User: Which surface of the target, a DUF4258 domain-containing protein from Clostridia, does this nanobody cover?

Target: MKLRFTAHAEKQLIERKLDKKLVGETVCNPERIIPQGQDVLIYQKVYKETGKEYLLRVAVKLSGDSHVVLTAYKTSKIKKYGGDKS

Starting nanobody: QVQLVESGGGLVQTGDSLRLSCAASGRTLILLTMGWFRQAPGKERELVAAISVRSGSTYYADFAKGRFTISRDNAKNMLYLRMSSLKPEDTAVYYCAASTYNVKVLSERDYDYWGQGTQVTVSS

Structure prediction before any mutation:
């Protein structure tokens, strides 16, 4: 799998203080993948930070052999996105 | 849009072996767990075996352990169930199923995609 980041995604990761390595891990080994429209897949996985759980959600567009990260964010609303089914 | 198509069912005798196949097509990248279910007449549908698409970890129902093997060919998007030492009580419609969740063992309700089923009949 070839993983790339758009310029927007790079900026968003910095602004949101998201670890690029963790985003890559989520794309490689997700707990759930949710389609969003025809072109975008949401890769998601629950992580723990300082004793609290959060859901990392990564929006990916498939382009040839590449997984292109469009954006990523974390949310505490884990149940809303079905992230509590492990 | 994911389609699952089973094949390989039929009539066999007690003690025979049989391999079921399931071809997955369409948006298959979202599938993280695949499994085989079966439903005998008058019974509820039950999990036979499941496999994690990315890790290859497997789960088997107790009745299947030692007799059945689930496997997957990632390149071909094919799921298999090899059944050996078949018994009349294995007679059922067998279904291929898939989920967007990455768990080895799921309830039937966690599987979103289902094939049409293939009949397996084991005679005495």
């Amino acid at each position: 799998m070839k993983l790339r980041f758009t310029a927007h995604a790079e900026k968003q990761l910095i602004e949101r203080k998201l670890d690029k390595k963790l985003v890559g891990e989520t794309v490689c080994n997700p707990e759930r993948i949710i389609p969003q429209g025809q072109d975008v897949l949401i890769y998601q996985k629950v992580y723990k930070e300082t004793g609290k759980e959060y859901l990392l959600r990564v929006a990916v567009k498939l382009s040839g052999d590449s997984h292109v990260v469009l954006t990523a964010y974390k949310t505490s609303k884990i149940k809303k996105y079905g992230g509590d089914k492990s | 849009q994911v389609q699952l198509v089973e094949s390989g069912g039929g009539l066999v005798q007690t003690g025979d072996s049989l391999r079921l196949s399931c071809a997955a097509s369409g948006r298959t990248l979202i599938l993280l767990t695949m499994g085989w279910f079966r439903q005998a007449p008058g019974k509820e549908r039950e999990l036979v075996a499941a496999i994690s698409v990315r890790s290859g970890s497997t789960y088997y129902a107790d009745f299947a352990k030692g007799r059945f093997t689930i496997s997957r060919d990632n390149a071909k998007n094919m799921l298999y169930l090899r059944m050996s030492s078949l018994k009349p009580e294995d007679t059922a419609v067998y279904y291929c199923a898939a989920s967007t969740y990455n768990v080895k063992v799921l309830s039937e309700r966690d599987y979103d995609y289902w094939g049409q089923g293939t009949q397996v009949t084991v005679s005495s």

Advisor: It covers the target's loop and strand from Pro30 to Pro35, nearby Leu41 and Leu62, and the tail around Lys85. The nanobody's CDR1 loop supplies mostly nonpolar contacts, CDR2 reaches the end of a helix, and CDR3 pairs with the strand's backbone. Every structure and every verdict on binding here comes from a computed prediction, not a measurement. Numbering is sequential along each chain and follows no antibody scheme. Each round is compared with the reference, the best design so far.

User: What happens to binding if we go with Leu32Val?

Advisor: It is predicted to weaken. The binder's Leu32, in CDR1, rests against target Pro30, Arg32 and Ile33, and with valine no reliable complex emerges. Valine is shorter and branches nearer the backbone, so it probably fits that surface less well.

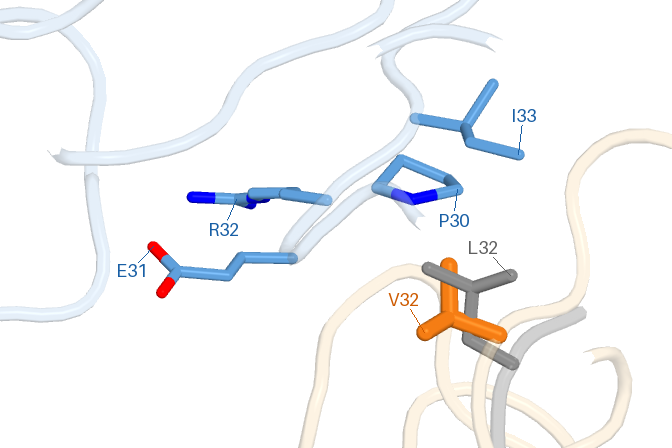
Leu32Val beside target Pro30 to Ile33, with the old side chain gray, the new one orange and target residues blue. Throughout, dashed lines are the polar contacts of just the one model drawn; the text goes by what most predictions agree on, which may be fewer bonds.

User: Tell me if Leu29Phe/Tyr101Glu compromises binding.

Advisor: Yes, severely, in the prediction. In the reference, binder Leu29 touches target Leu62, while Tyr101 in CDR3 hydrogen-bonds to target Arg32 and lies against it and Lys85. The variant cannot be placed with confidence, so the fault could lie with the added ring, the lost ring or both.

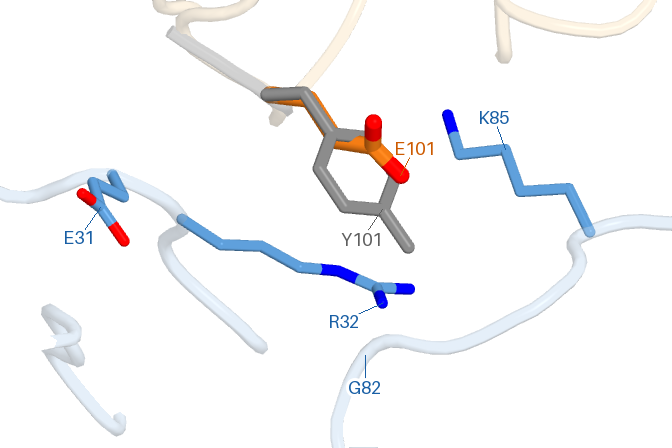
Tyr101Glu with target Glu31, Arg32, Gly82 and Lys85.

User: Would Leu32Ile/Asp110Trp hurt the binder's grip on the target?

Advisor: Yes, the predicted grip is far weaker. The pair reshapes binder Leu32 and replaces CDR3's Asp110, which forms a salt bridge with target Lys85, with a bulky neutral ring. No dependable pose remains, and this round cannot divide the blame.

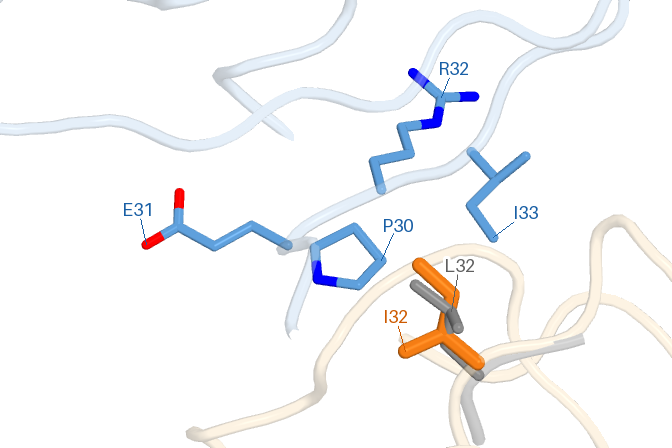
Leu32Ile with target Pro30, Glu31, Arg32 and Ile33.

User: Does Leu31Ile/Asp110Asn retain less affinity than the reference?

Advisor: No, predicted affinity is about the same, so the reference stays. Binder position 31 makes no steady contact either way. Asn110 gives up the salt bridge and only grazes target Lys85, while binder Arg27 gains a hydrogen bond to the backbone of target Val40. The bridge seems dispensable, though the new bond may compensate.

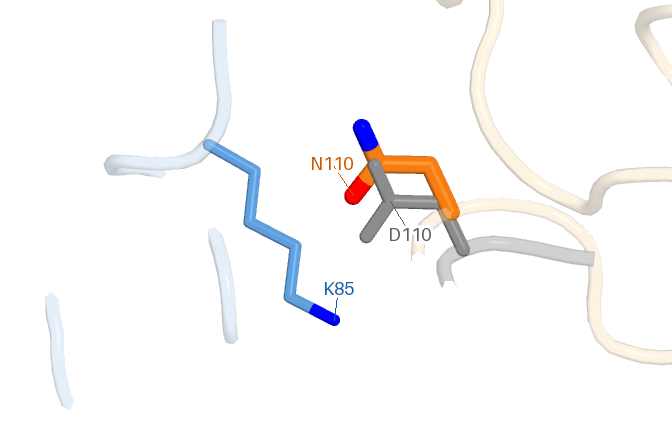
Asp110Asn next to target Lys85.

User: How does binding respond to Tyr101Ser/Val103Tyr?

Advisor: Modelled binding gets weaker. In CDR3, Val103 touches target Ser86, whereas Tyr103 spreads over target Glu31 and Gly83 to Lys85, hydrogen-bonding to the tail's backbone. However, binder Ser101 only brushes the strand, losing tyrosine's bond to target Arg32, and the salt bridge from binder Asp110 disappears. The losses apparently outweigh the gains.

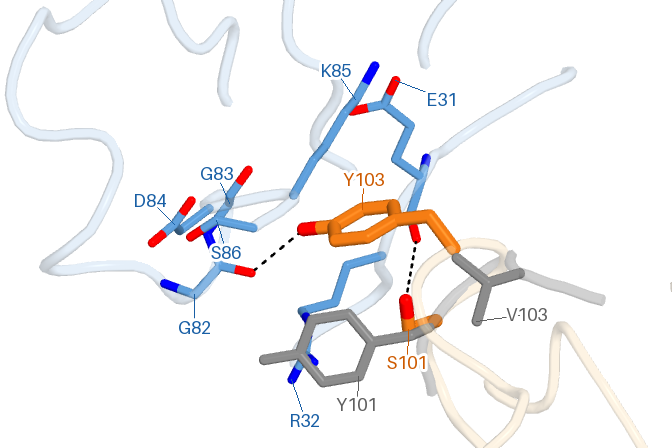
Tyr101Ser and Val103Tyr with target Glu31, Arg32 and Gly82 to Ser86.

User: Tell me whether Ile30Glu/Leu32Asp impairs binding.

Advisor: Yes, predicted binding falls sharply, with no trustworthy pose. The binder's Ile30 normally sits on target Ile33, Pro35 and Leu41, next to the patch under binder Leu32. Burying two carboxylates there would probably cost them their water without enough in return.

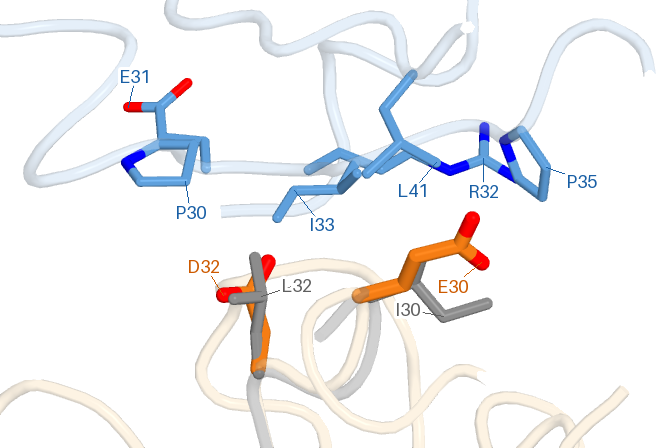
Ile30Glu/Leu32Asp laid onto the reference pose, with target Pro30 to Ile33, Pro35 and Leu41.

User: Would Asn102Arg loosen the binder's hold?

Advisor: No, binding is expected to hold steady, and the mutation is not adopted. This CDR3 position keeps its backbone pairing with target Glu31. Arginine trades a hydrogen bond to target Pro30 for bonds to Asn29 and a salt bridge with Glu31, but it also approaches target Lys45, whose like charge may cancel the benefit.

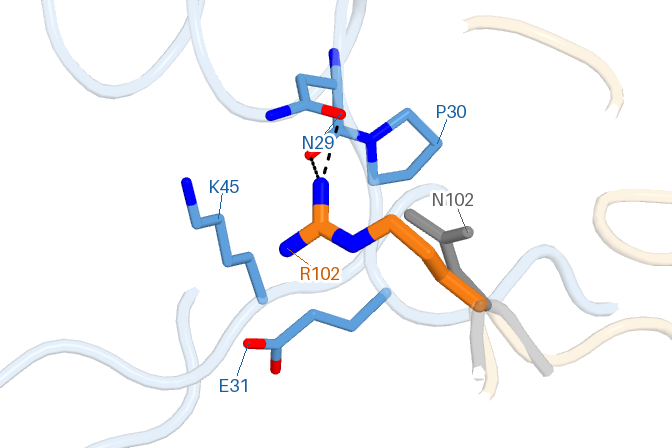
Asn102Arg among target Asn29, Pro30, Glu31 and Lys45.

User: Does Thr100Arg/Asp110Tyr have less affinity than the reference?

Advisor: Yes, far less by prediction. Thr100 in CDR3 pairs backbone to backbone with target Ile33, and binder Asp110 bridges to target Lys85. Two larger side chains might disturb the loop's fit along the strand, but the complex is too uncertain to show how.

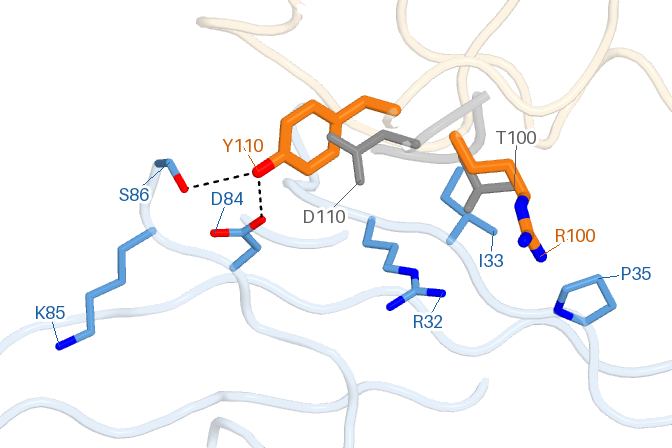
Thr100Arg and Asp110Tyr with target Arg32, Ile33, Pro35 and Asp84 to Ser86.

User: What happens with Leu32Tyr/Tyr101Asn?

Advisor: Predicted binding gets much weaker, and no convincing arrangement is found. Both original binder residues lean on target Arg32. A ring at 32 may crowd the strand, while asparagine at 101 may cover too little of it.

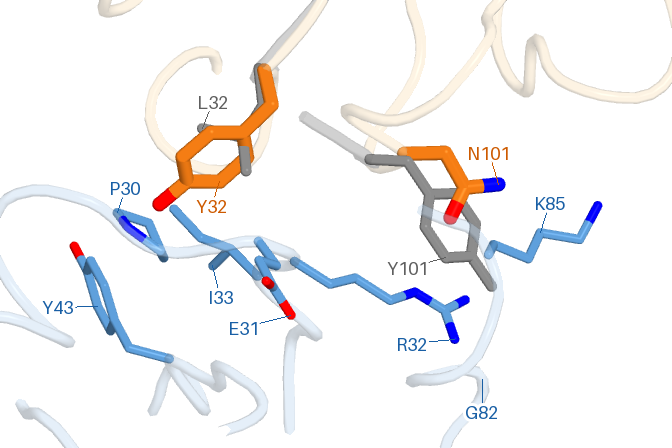
Leu32Tyr/Tyr101Asn laid onto the reference pose, with target Pro30 to Ile33, Tyr43, Gly82 and Lys85.

User: Tell me if Leu32Ile alone compromises binding.

Advisor: Yes, the computed loss is large, and the pose becomes unreliable. Isoleucine matches leucine in size and is similarly nonpolar, so the fit against target Pro30, Arg32 and Ile33 seems to depend on shape. This mutation could by itself account for the earlier Leu32Ile/Asp110Trp result, which therefore says little about tryptophan.

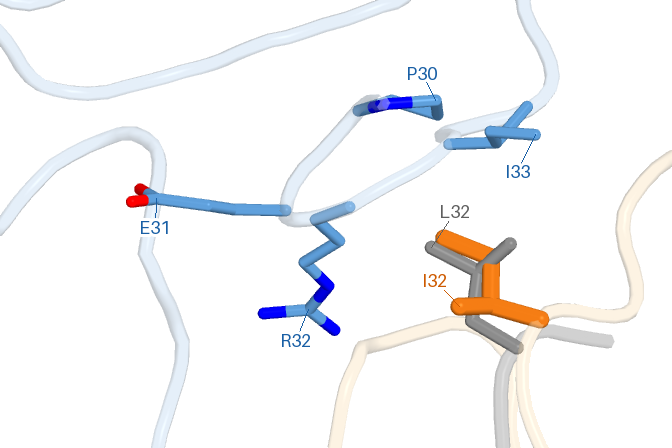
Leu32Ile alongside target Pro30 to Ile33.

User: Would Leu29Trp/Arg54Tyr hurt the grip?

Advisor: Yes, it is predicted to weaken it. Binder Leu29 meets target Leu62, and Arg54 in CDR2 hydrogen-bonds to the backbone of target Val27 and Cys28 at the helix end. Tyrosine may not reproduce those bonds, and tryptophan may be too large, but there is no reliable pose to check.

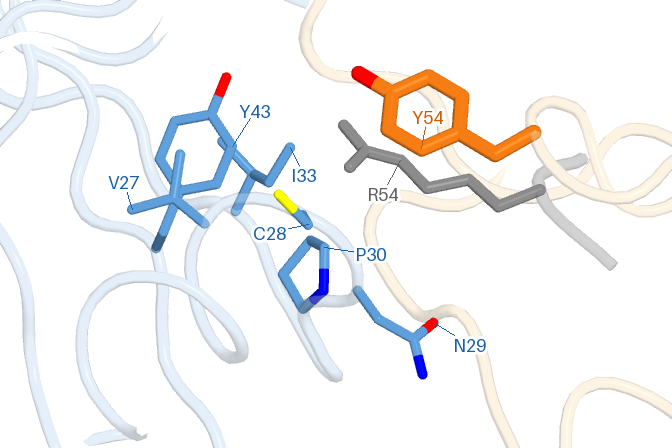
Arg54Tyr with target Val27 to Pro30, Ile33 and Tyr43.

User: Does Ile30Pro retain less affinity than the reference?

Advisor: Yes, its modelled affinity is far lower, and its placement is uncertain. Proline probably cannot reach across target Ile33, Pro35 and Leu41 as isoleucine does, and its constrained backbone may also bend CDR1.

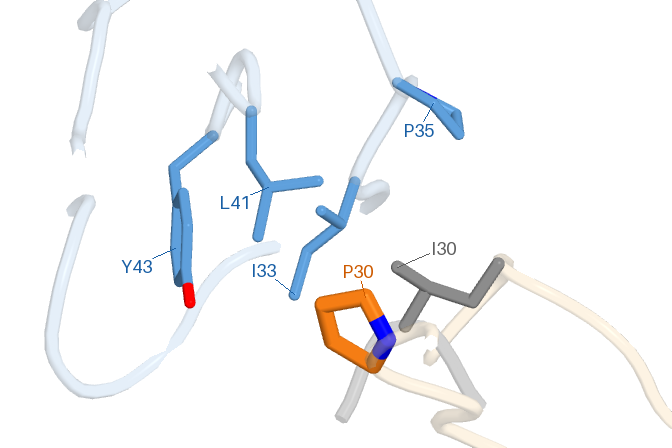
Ile30Pro with target Ile33, Pro35, Leu41 and Tyr43.

User: What does Leu32Asp do to binding on its own?

Advisor: It greatly weakens predicted binding, leaving no credible pose. Target Arg32 might look like a partner for an acid, but leucine's role there is packing, shared with target Pro30 and Ile33. A short, charged side chain is presumably a poor substitute.

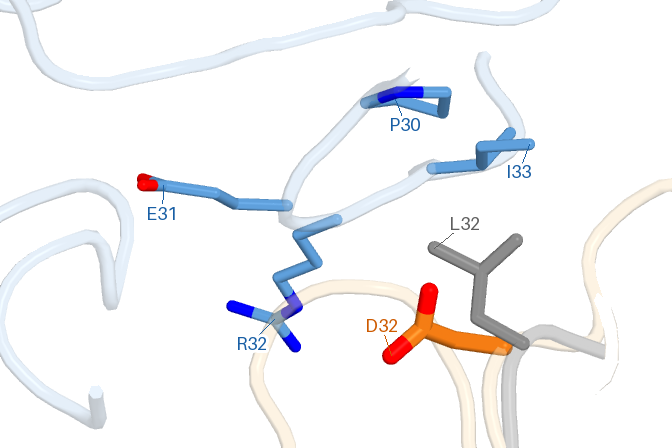
Leu32Asp laid onto the reference pose, with target Pro30 to Ile33.

User: Tell me if Asn102Arg/Tyr111Val compromises binding.

Advisor: It doesn't; predicted binding strengthens, and this becomes the reference. Like the asparagine, binder Arg102 bonds to the backbone of target Pro30 and Glu31, though it sits near the like charge of Lys45. Position 111 in CDR3 has no steady target contact before or after. Since Asn102Arg alone changes little, Tyr111Val appears to matter, by itself or with the arginine. The contacts don't explain why.

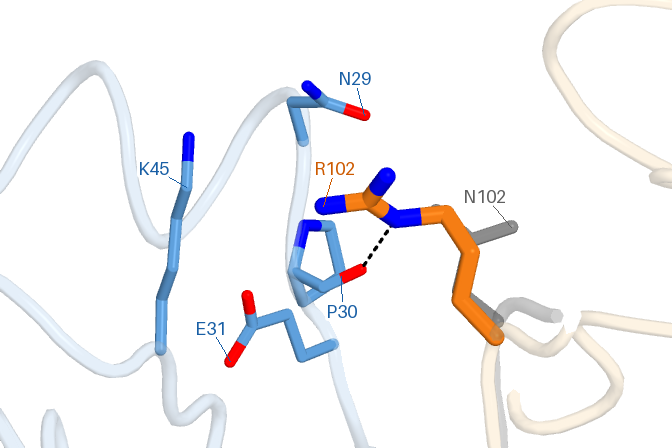
Asn102Arg with target Asn29 to Glu31 and Lys45.

User: Would Leu29Ile hurt the binder's hold?

Advisor: No, it is expected to improve it, and the mutation joins the reference. Binder Leu29 touches target Leu41 and Leu62 at this stage, while isoleucine touches only Leu62. Extra contact is therefore not the explanation; branching near the backbone might suit the shape of CDR1.

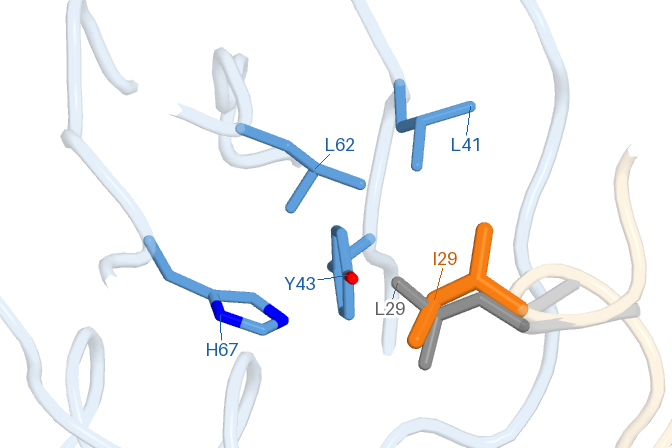
Leu29Ile with target Leu41, Tyr43, Leu62 and His67.

User: Does Arg27Leu/Asp110Val retain less affinity than the reference?

Advisor: No, it holds far more predicted affinity, and both mutations are carried forward. In CDR1, Arg27 bonds to the backbone of target Gly37 and Gln38, whereas Leu27 just skims target Pro35 and Leu41. Binder Val110 lies against target Lys85 in place of the salt bridge, plausibly using lysine's hydrocarbon stem. Binder Ile30 also picks up contact with target Leu41, and binder Arg102 gains a backbone hydrogen bond to target Ser86. The loops may settle better overall, but neither mutation can be credited alone.

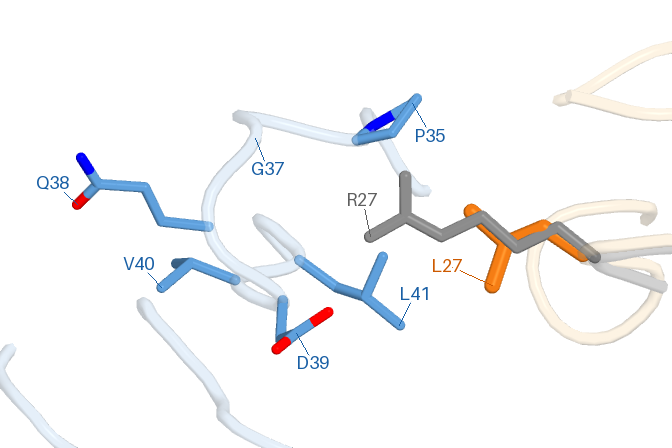
Arg27Leu with target Pro35 and Gly37 to Leu41.

User: What happens to binding if we go with Ile30Glu/Val103Thr?

Advisor: It gets far weaker in the prediction, and the nanobody shifts. Binder Glu30 loses isoleucine's contacts with target Ile33, Pro35 and Leu41, and binder Thr103 loses valine's faint touch on the tail. Binder Ile29 also leaves target Leu62, and new CDR3 contacts don't make up the difference. A charge on the nonpolar patch is the likelier cause, though it isn't isolated.

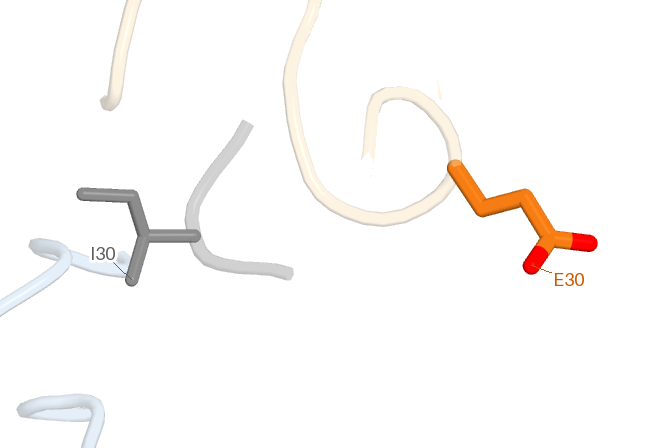
Ile30Glu with the old binder laid onto the new pose and no target residue close enough to draw.

User: Tell me whether Thr100Val impairs binding.

Advisor: Yes, the predicted loss is large. Valine swaps threonine's hydroxyl for a methyl, and the backbone hydrogen bond to target Ile33 disappears, leaving only glancing contact. Binder Ile30 also loses target Pro35 and Leu41, although binder Leu27 and Ile29 gain contact there. The lost bond belongs to the backbone, so the hydroxyl may act indirectly by holding CDR3 in shape.

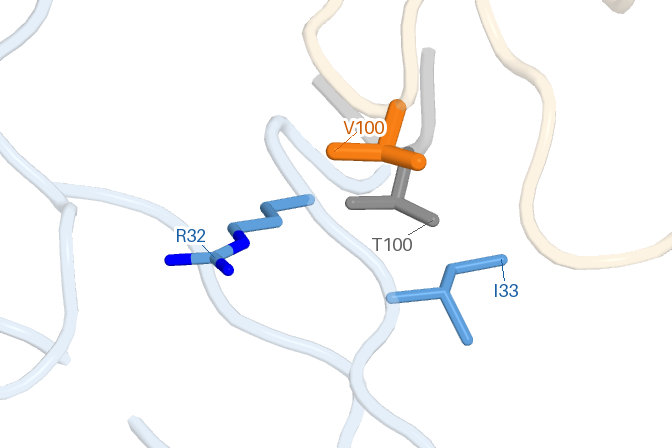
Thr100Val beside target Arg32 and Ile33.

User: Would Tyr101Asp hurt the grip on the target?

Advisor: Yes, modelled binding is far weaker. Aspartate forms salt bridges with target Arg32 and Lys85, but gives up tyrosine's packing against Gly82 and Lys85. Binder Arg102 also loses its hydrogen bonds to target Pro30 and Ser86, while gaining a salt bridge with Glu31. Charge pairs at a protein surface often add little, and here they apparently cannot replace a broad ring touching both strand and tail.

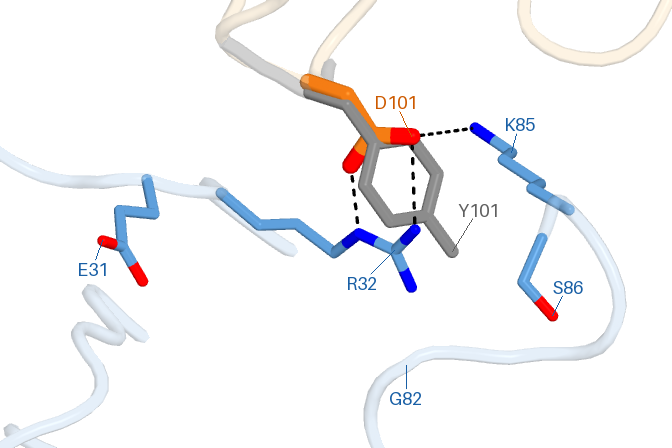
Tyr101Asp with target Glu31, Arg32, Gly82, Lys85 and Ser86.

User: Which design comes out best overall?

Advisor: The one carrying Arg27Leu/Leu29Ile/Asn102Arg/Asp110Val/Tyr111Val. It is predicted to bind far better than the starting nanobody, with a confidently modelled interface.

Final nanobody: QVQLVESGGGLVQTGDSLRLSCAASGLTIILLTMGWFRQAPGKERELVAAISVRSGSTYYADFAKGRFTISRDNAKNMLYLRMSSLKPEDTAVYYCAASTYRVKVLSERVVDYWGQGTQVTVSS

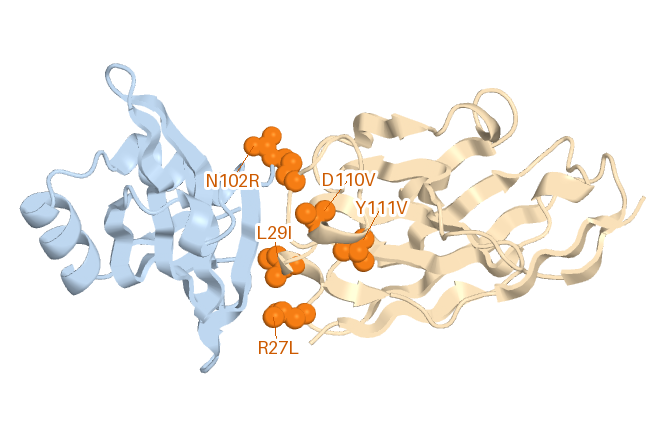
The whole final complex, with the target pale blue, the binder pale orange and side chains that differ from the start as orange spheres.

User: What does this target want from a binder?

Advisor: The predictions favor closely fitted nonpolar side chains in CDR1: isoleucine at 29 against target Leu62, isoleucine at 30 on target Ile33, Pro35 and Leu41, and leucine at 32 along target Pro30 to Ile33. In CDR2, the best design keeps Arg54 bonded to the backbone of target Cys28.

In CDR3, they favor backbone pairing with the target strand, through threonine at 100 and either asparagine or arginine at 102, plus tyrosine at 101 against target Arg32 and the tail. Leucine at binder position 27 with valine at 110 is favored as a pair, as is arginine at 102 with valine at 111.

They disfavor acids or proline on the patch under CDR1, loss of the ring at 101, and even mild-looking swaps such as Leu32Ile and Thr100Val. On this surface, predicted binding seems to depend more on shape and backbone hydrogen bonds than on added salt bridges.